A phenylalanine on a helix, with leucines and an alanine for neighbors and charged side chains nearby, marks the site on our target, a DUF4180 domain-containing protein from Bdellovibrionales. The binder is a nanobody. Every structure and outcome here is a computed prediction about the interface, and none has been checked by experiment.

The target sequence is: MATNIHEYNGKKIAEITGSGIIVGAVNDAMQIMMDQSYAGVRRVIFHKSNVVDDFFDLKTRLLGDLLQKAANYKIKIAFIGDFSTIDSKSLKAFITESNQGKQTFFTETVSAALTALTKP

The starting nanobody is: QVQLQESGGGLVQAGGSLRLSCAASGRTSSRYIIGWFRQAPGKEREFVATINWSDGSTYYTDSVKGRFTISRDNAKNTVYLQMNSLKPDDTAVYYCAALLIPVRSVGNPDLYEYWGQGTQVTVSS

The two are predicted to dock like this:
């Protein structure tokens, strides 16, 4: 696991990179986000390929639980990956709404994630 | 998993009252929002009311404010919709639904993962 710190539009963003699953449970993501928050970084990027697929099945409640905790700690998240093949009607609707908000973003590229995470 | 079952529908005269129940089974502690929707013949499913399971906060569509009250009984894992001053325009199949992710647009039915089977409410003039 490696952490790339970006500076974009005057904000620091932590991109989490590596091979295989880095986030297998809510606590794995929370530990990373708390470590970054302690260092003054409250915007975190995860790659979809580093997150166990169960997060993107809303019925597991993993994503919902993670996002509620992130909101409680005022941490913004972006997930980078290919979300075009999602079959779930509810997840598709959430991704559309979430991308128009300010807290959680689903993008295909790091550049898009940096832009989304730093909008006023 | 959450399973939802509505009950309490029926035929009632305009000005009357009904209480709908939505019994939830399965894991209840991780639910975020329970909502009521309704669908009249030939119309799209529309938002009626929601209650946040954790803090009890509520939201209502404008056409039912002051007439309908959503409430919960955590011991019975049940959400209620008390419908007073019923009008013929309230005639519909009423559905309860569970939202498993934090959102702003609680009235968008596409966001809800679990749905009950529906209960018919018919308000005669």
């Amino acid at each position: 696991m490696a952490t790339n710190i970006h500076e974009y539009n005057g904000k620091k963003i932590a991109e989490i990179t590596g091979s295989g699953i880095i986030v297998g449970a809510v606590n794995d993501a929370m530990q990373i986000m708390m470590d970054q928050s302690y260092a003054g970084v409250r915007r975190v990027i995860f790659h979809k390929s580093n997150v166990v697929d169960d997060f993107f099945d809303l019925k597991t409640r993993l994503l919902g639980d993670l996002l509620q905790k992130a909101a409680n700690y005022k941490i913004k998240i972006a997930f980078i990956g290919d979300f075009s093949t999602i079959d779930s009607k509810s997840l598709k609707a959430f991704i559309t709404e979430s991308n128009q908000g300010k807290q959680t973003f689903f993008t295909e590229t790091v550049s898009a994630a940096l832009t989304a995470l730093t909008k006023p | 998993q959450v399973q939802l079952q509505e009950s309490g529908g029926g035929l009632v005269q305009a000005g009357g009252s009904l209480r709908l129940s939505c019994a939830a089974s399965g894991r209840t502690s991780s639910r975020y929002i329970i909502g009521w929707f309704r669908q009249a013949p030939g119309k799209e499913r529309e938002f009626v009311a929601t209650i946040n399971w954790s803090d009890g906060s509520t939201y209502y569509t404008d056409s039912v404010k002051g007439r309908f009250t959503i409430s919960r009984d955590n011991a019975k894992n049940t959400v209620y919709l008390q419908m007073n001053s019923l009008k013929p325009d309230d005639t519909a199949v009423y559905y309860c639904a569970a939202l498993l992710i934090p959102v702003r647009s609680v009235g968008n039915p596409d966001l809800y993962e679990y749905w009950g089977q529906g209960t018919q409410v018919t308000v005669s003039s």

Numbering runs sequentially along each chain and follows no antibody scheme. The binder's CDR3 loop lies across that phenylalanine, Phe94, while CDR1 sits by the target's loop residue Arg61. Each variant is made from and compared with the parent sequence, meaning the best design so far.

What happens with Pro102Leu + Asp110Lys? In CDR3, Pro102 rests against the target's Gly64, Leu67 and Gln68, and Asp110 forms a salt bridge with its Lys89. The variant is strongly disfavored by the calculation, and no reliable binding pose emerges. Losing proline's rigidity or setting lysine against lysine could each be responsible.

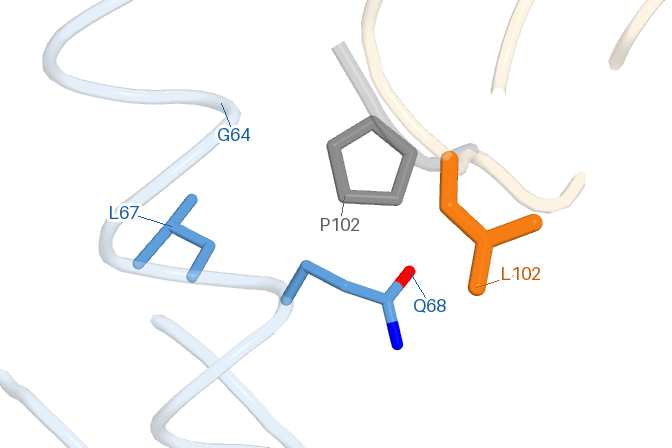
Pro102Leu beside Gly64, Leu67 and Gln68, with the old side chain gray, the new one orange and target residues blue. Dashes in these pictures mark polar contacts in a single prediction; only those that persist from model to model count as bonds in the text.

What about Arg27Asp in CDR1, where the binder's arginine touches the similarly charged Arg61 of the target? The prediction is essentially unchanged, so the parent sequence stays. Asp27 makes a salt bridge with Arg61, and the binder's Ser29 gains a hydrogen bond to it. Perhaps water competes too well for these groups to leave a net gain.

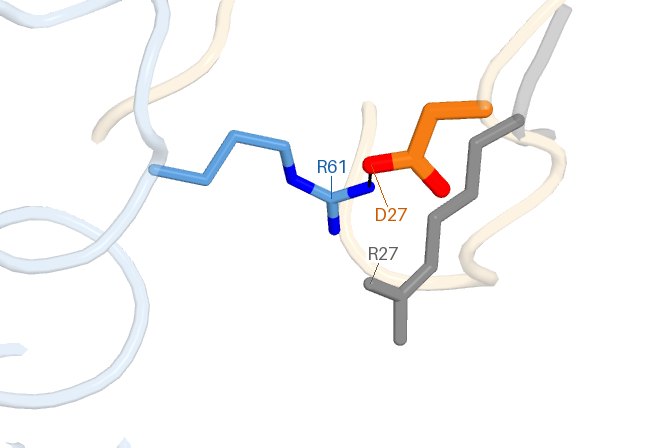
Arg27Asp beside the target's Arg61.

How does Tyr32Phe + Glu113Trp fare? Tyr32 in CDR1 only grazes the target's Arg61, whereas Glu113 in CDR3 forms a salt bridge with its Lys59 and a hydrogen bond with its Ser90. The pair is expected to hurt badly, and the binder cannot be placed with confidence. Losing glutamate's polar contacts is a plausible cause, though neither replacement is tested alone.

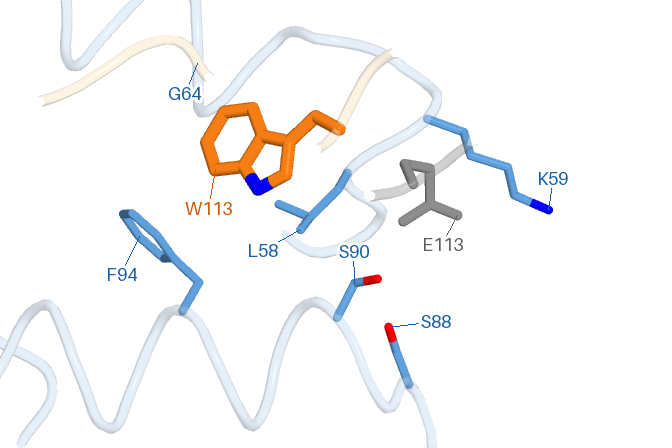
Glu113Trp among target residues including Lys59, Ser88 and Ser90.

Where does Arg31Phe + Ser105Asp lead? Arg31 in CDR1 has no consistent target contact, and Ser105 in CDR3 hydrogen bonds to the target's Glu97 through backbone and side chain. This variant is favored by the calculation and becomes the parent sequence. Phe31 makes a backbone hydrogen bond to Arg61, while Asp105 keeps only the backbone bond to Glu97. The binder's Leu100 now meets the target's Leu58 and Lys59, its Ile101 also reaches Leu58, and both Ile101 and Pro102 leave the target's Leu67. CDR3 may be better seated, but we cannot say which replacement moves it.

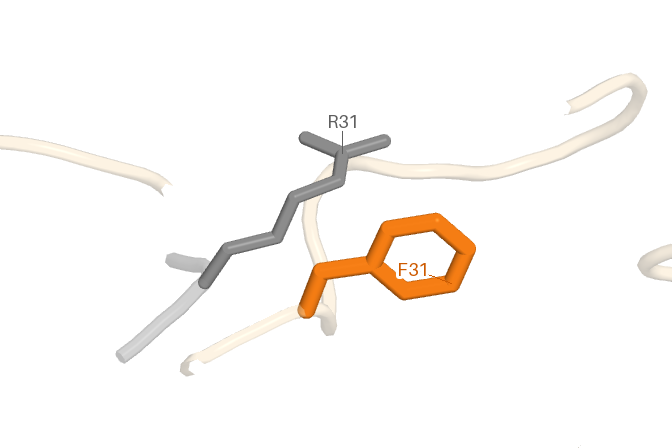
Arg31Phe, with no target residue near enough to be drawn.

What should we expect of Asp105Ser + Glu113Trp? Asp105 has its backbone bond to the target's Glu97, and Glu113 still engages the target's Lys59 and Ser90. The calculation heavily disfavors the variant and finds no dependable pose. Since Ser105 is compatible with the starting pose, and both variants carrying Trp113 lose theirs, suspicion falls on putting a bulky, uncharged ring in place of glutamate.

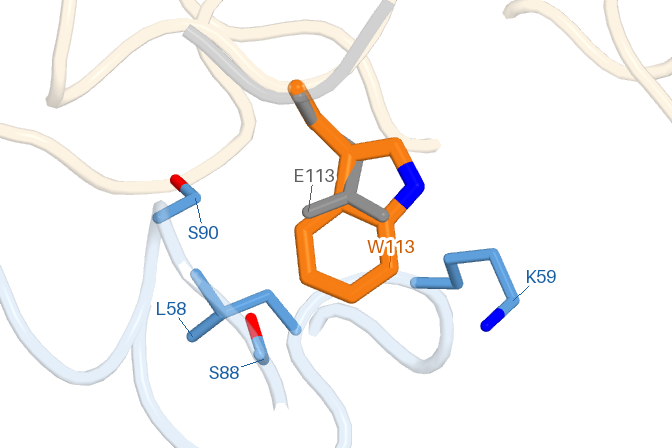
Glu113Trp with the target's Leu58, Lys59, Ser88 and Ser90.

How does the interface respond to Leu111Ile, at a CDR3 leucine lying against the target's Ala93 and Phe94? The replacement is expected to hurt severely, leaving no credible complex. Isoleucine has the same size but branches closer to the backbone, which may fit poorly against this helix.

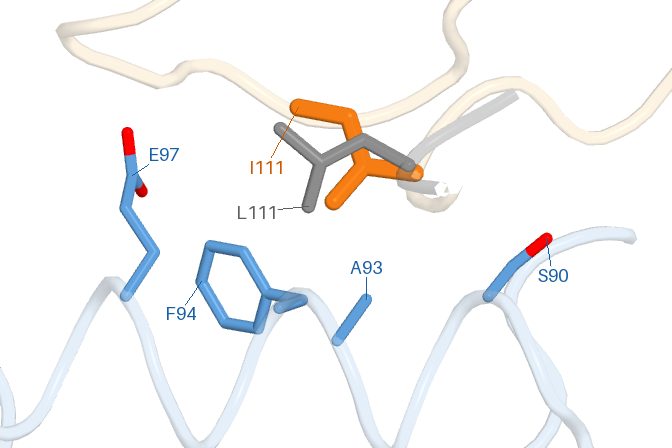
Leu111Ile beside the target's Ser90, Ala93, Phe94 and Glu97.

And Leu100Tyr, where the CDR3 leucine contacts the target's Leu58 and Lys59? It is strongly disfavored by the calculation. With no trustworthy pose to inspect, we can only infer that the longer, rigid ring and its hydroxyl do not suit the space leucine fills.

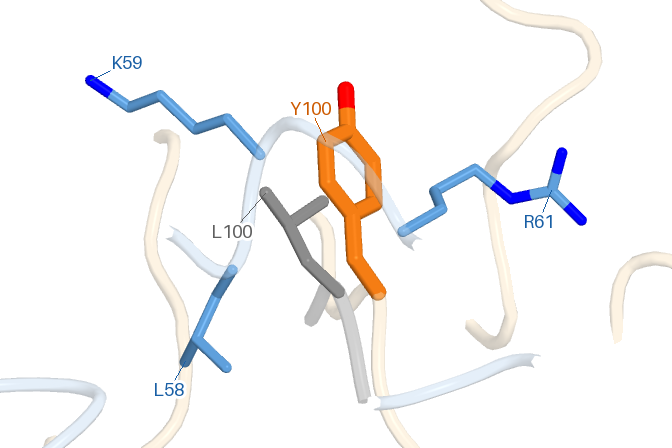
Leu100Tyr near the target's Leu58, Lys59 and Arg61.

What comes of Ile101Leu + Leu111Phe? Ile101 nestles among the target's Leu58, Leu63, Gly64 and Phe94, while Leu111 covers its Ala93 and Phe94. Together the replacements are expected to hurt greatly. Leu101 trades Leu63 and Gly64 for the target's Leu91, and Phe111 extends to its Glu97. The binder's Arg104 and Asp105 lose their backbone bonds to Glu97, and its Glu113 loses the Lys59 salt bridge while gaining a hydrogen bond to the target's Ser88. The altered shapes seem to displace CDR3.

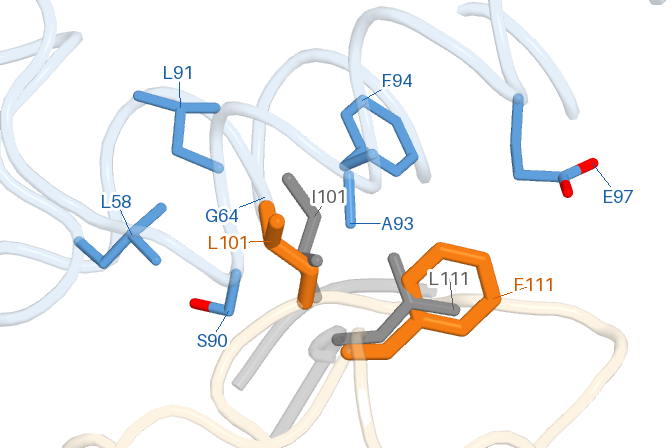
Ile101Leu + Leu111Phe among target residues including Leu58, Leu91, Phe94 and Glu97.

What does Leu111Phe do alone, replacing that same leucine on Ala93 and Phe94? It is disfavored by the calculation, though less than the pair. Phe111 again reaches Glu97, the backbone bonds to Glu97 again vanish, and Ile101 leaves Gly64. New contacts from the binder's Pro102 to Gln68 and its Glu113 to Ser88 evidently do not compensate. The ring probably crowds the helix, and the comparison suggests that Ile101Leu adds a cost of its own.

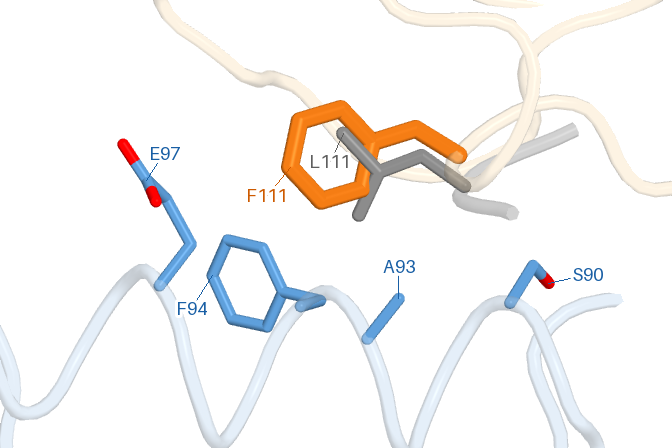
Leu111Phe beside the target's Ser90, Ala93, Phe94 and Glu97.

How about Ile101Thr + Leu111Tyr, at the same two side chains that share the target's Phe94? The variant is expected to hurt badly, and no convincing pose is found. Both replacements bring a hydroxyl to a largely nonpolar surface, one shrinking the side chain and the other enlarging it, so either could spoil the fit.

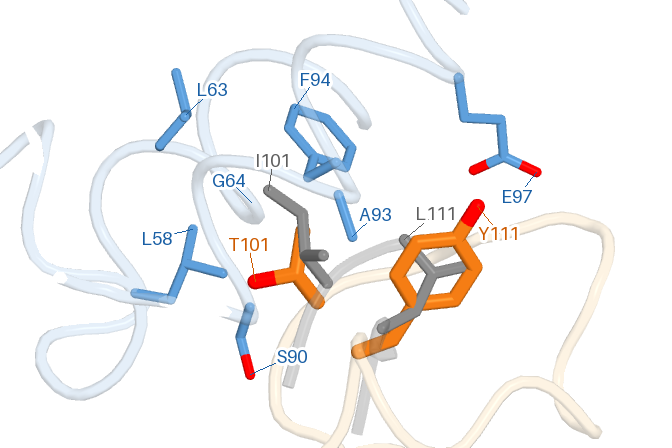
Ile101Thr + Leu111Tyr among target residues including Leu58, Leu63, Ala93 and Phe94.

What follows from Val103Pro + Asp105Ser, when Val103 touches the target's Phe94 and the backbone of Asp105 bonds to its Glu97? The calculation shows no real preference, and the parent sequence is retained. Both new residues merely brush Glu97, while the binder's Pro102 gains contact with the target's Gln68. This stretch of CDR3 appears relatively tolerant.

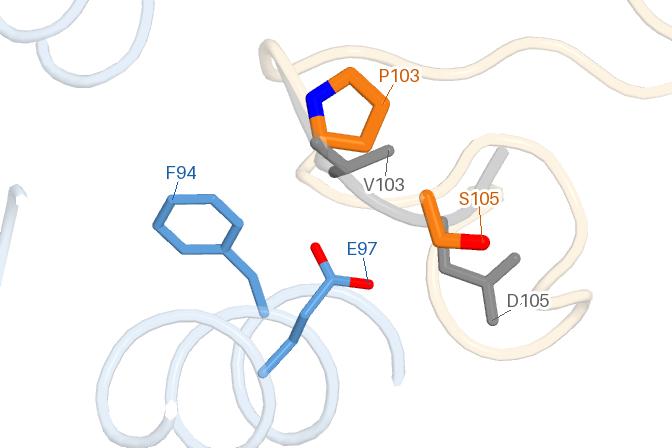
Val103Pro + Asp105Ser with the target's Phe94 and Glu97.

What is the effect of Ser30Leu in CDR1, where serine makes a backbone hydrogen bond to the target's Arg61? It is expected to help, and it joins the parent sequence. Leu30 keeps that bond and also leans on the target's Lys59, although the binder's Arg104 loses its backbone bond to Glu97. Lysine has a long hydrocarbon stem, and covering it with leucine likely supplies the gain.

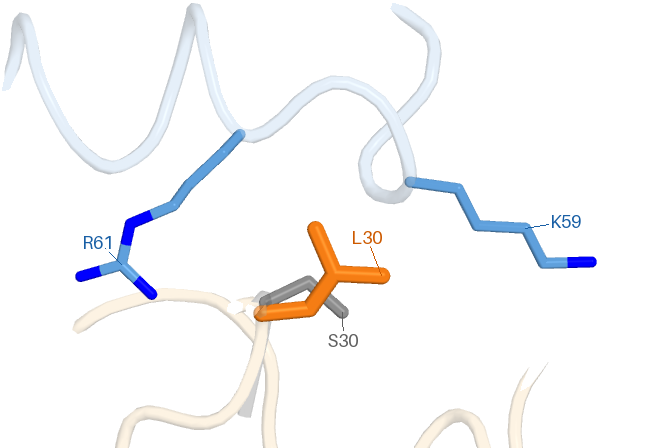
Ser30Leu beside the target's Lys59 and Arg61.

How does Asp105Ser + Val106Pro compare? Asp105 bonds through its backbone to the target's Glu97 but also holds a negative charge near it, and Val106 has no lasting target contact. The pair is favored by the calculation and carried forward. Ser105 only skims Glu97 and Pro106 makes no consistent contact, but the binder's Asn108 now rests on Glu97 and hydrogen bonds to it. Relief of repulsion or a stiffer loop may contribute. Asp105Ser brings no gain in its earlier pairings, so proline may matter, but neither is isolated.

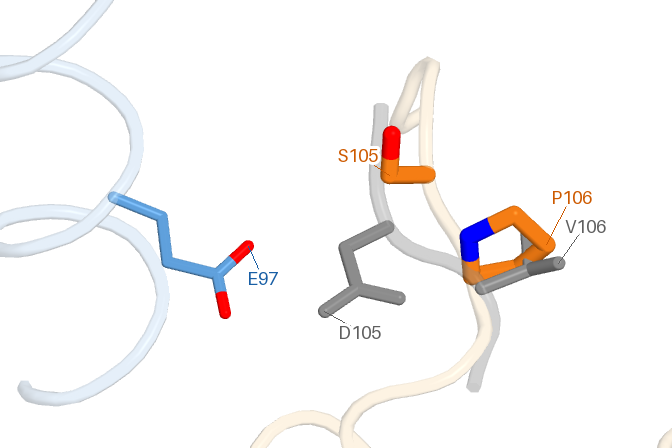
Asp105Ser + Val106Pro near the target's Glu97.

What do we predict for Tyr32Phe + Tyr114Asp? By now Tyr32 hydrogen bonds to the target's Arg61 and Asp65 and lies against Arg61 and Gly64, while Tyr114 in CDR3 hardly reaches its Lys59. The variant is expected to hurt. Phe32 keeps the packing without the hydrogen bonds, Asp114 has no stable contact, and the binder's Glu113 loses its hold on Lys59. The missing hydroxyl, or a new negative charge beside Glu113, could account for this.

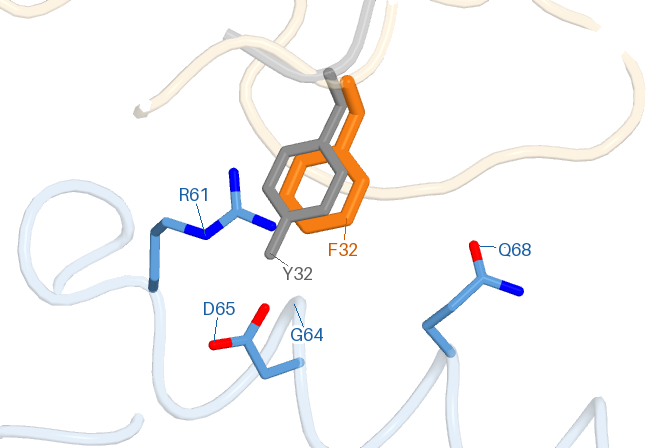
Tyr32Phe with the target's Arg61, Gly64, Asp65 and Gln68.

Which way does Phe31Glu go, given that the binder's ring makes only glancing contact with the target's Arg61? It is heavily disfavored by the calculation. Glu31 forms a salt bridge with Arg61 but sits near the target's negative Asp65. The binder's Ser29 loses its backbone bond to Arg61, and its Leu30 comes away from Lys59 and Arg61. The new charge pair apparently costs CDR1 its seating.

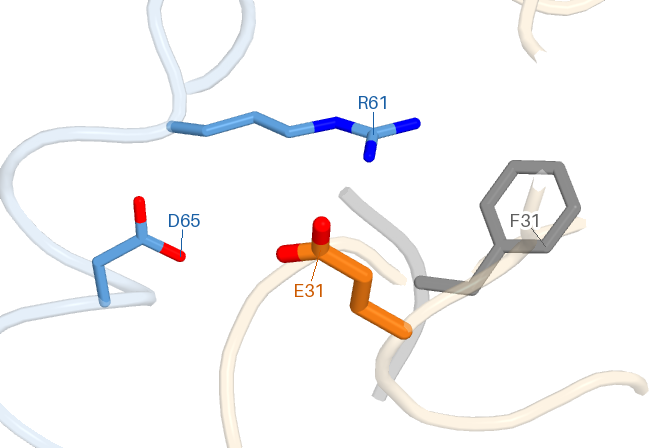
Phe31Glu near the target's Arg61 and Asp65, with the old binder laid onto the new pose.

What happens with Ser29Gly + Phe31Trp, where Ser29 makes a backbone bond to the target's Arg61 and Phe31 lightly touches it? The predicted result is about level, and the parent sequence stands. Gly29 keeps the bond, which needs no side chain, and Trp31 remains at the margin. The binder's Tyr32 loses its hydrogen bond to Arg61 without evident net cost.

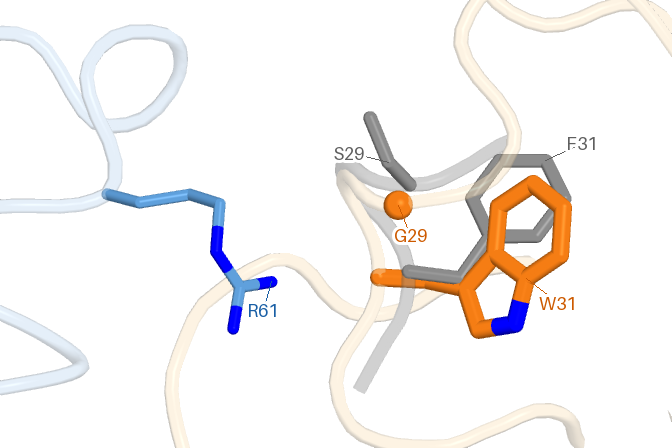
Ser29Gly + Phe31Trp beside the target's Arg61.

The best design overall carries Ser30Leu + Arg31Phe + Val106Pro, with position 105 back at serine. It is strongly favored by the calculation over the start, and its interface is modelled with confidence.

Its sequence is: QVQLQESGGGLVQAGGSLRLSCAASGRTSLFYIIGWFRQAPGKEREFVATINWSDGSTYYTDSVKGRFTISRDNAKNTVYLQMNSLKPDDTAVYYCAALLIPVRSPGNPDLYEYWGQGTQVTVSS

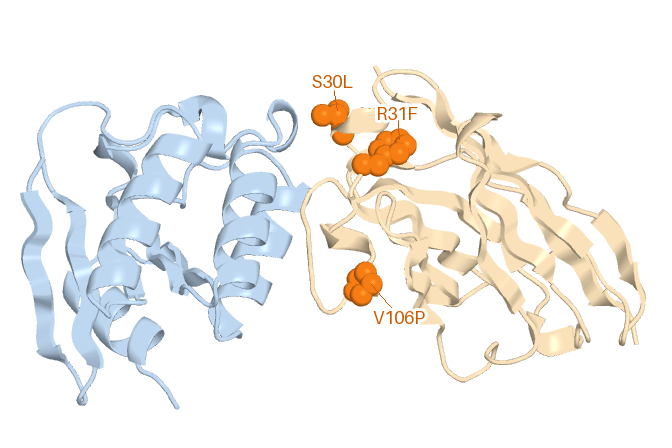
The whole final complex, with the target pale blue, the binder pale orange and side chains that differ from the start as orange spheres.

So what does this target want from a binder? The predictions favor aliphatic side chains of particular shapes in CDR3: leucine at 100, isoleucine at 101 against the target's Leu58, Leu63 and Phe94, and leucine at 111 against its Ala93 and Phe94. Around these, they favor Glu113 paired with the target's Lys59 and Ser90, and a neutral Ser105 with Pro106, in a loop that presents Asn108 to its Glu97. In CDR1 they favor Leu30 on Lys59, an aromatic residue at 31, and probably the hydroxyl of Tyr32 toward the target's Asp65.

The predictions argue against aromatic rings at binder positions 100, 111 and probably 113, isoleucine at 111 and glutamate at 31. Replacing Pro102 and Asp110 together is also disfavored. A new salt bridge to the target's Arg61 brings no predicted gain in either place it is tried, so an added contact is best judged by what happens to the packing around it.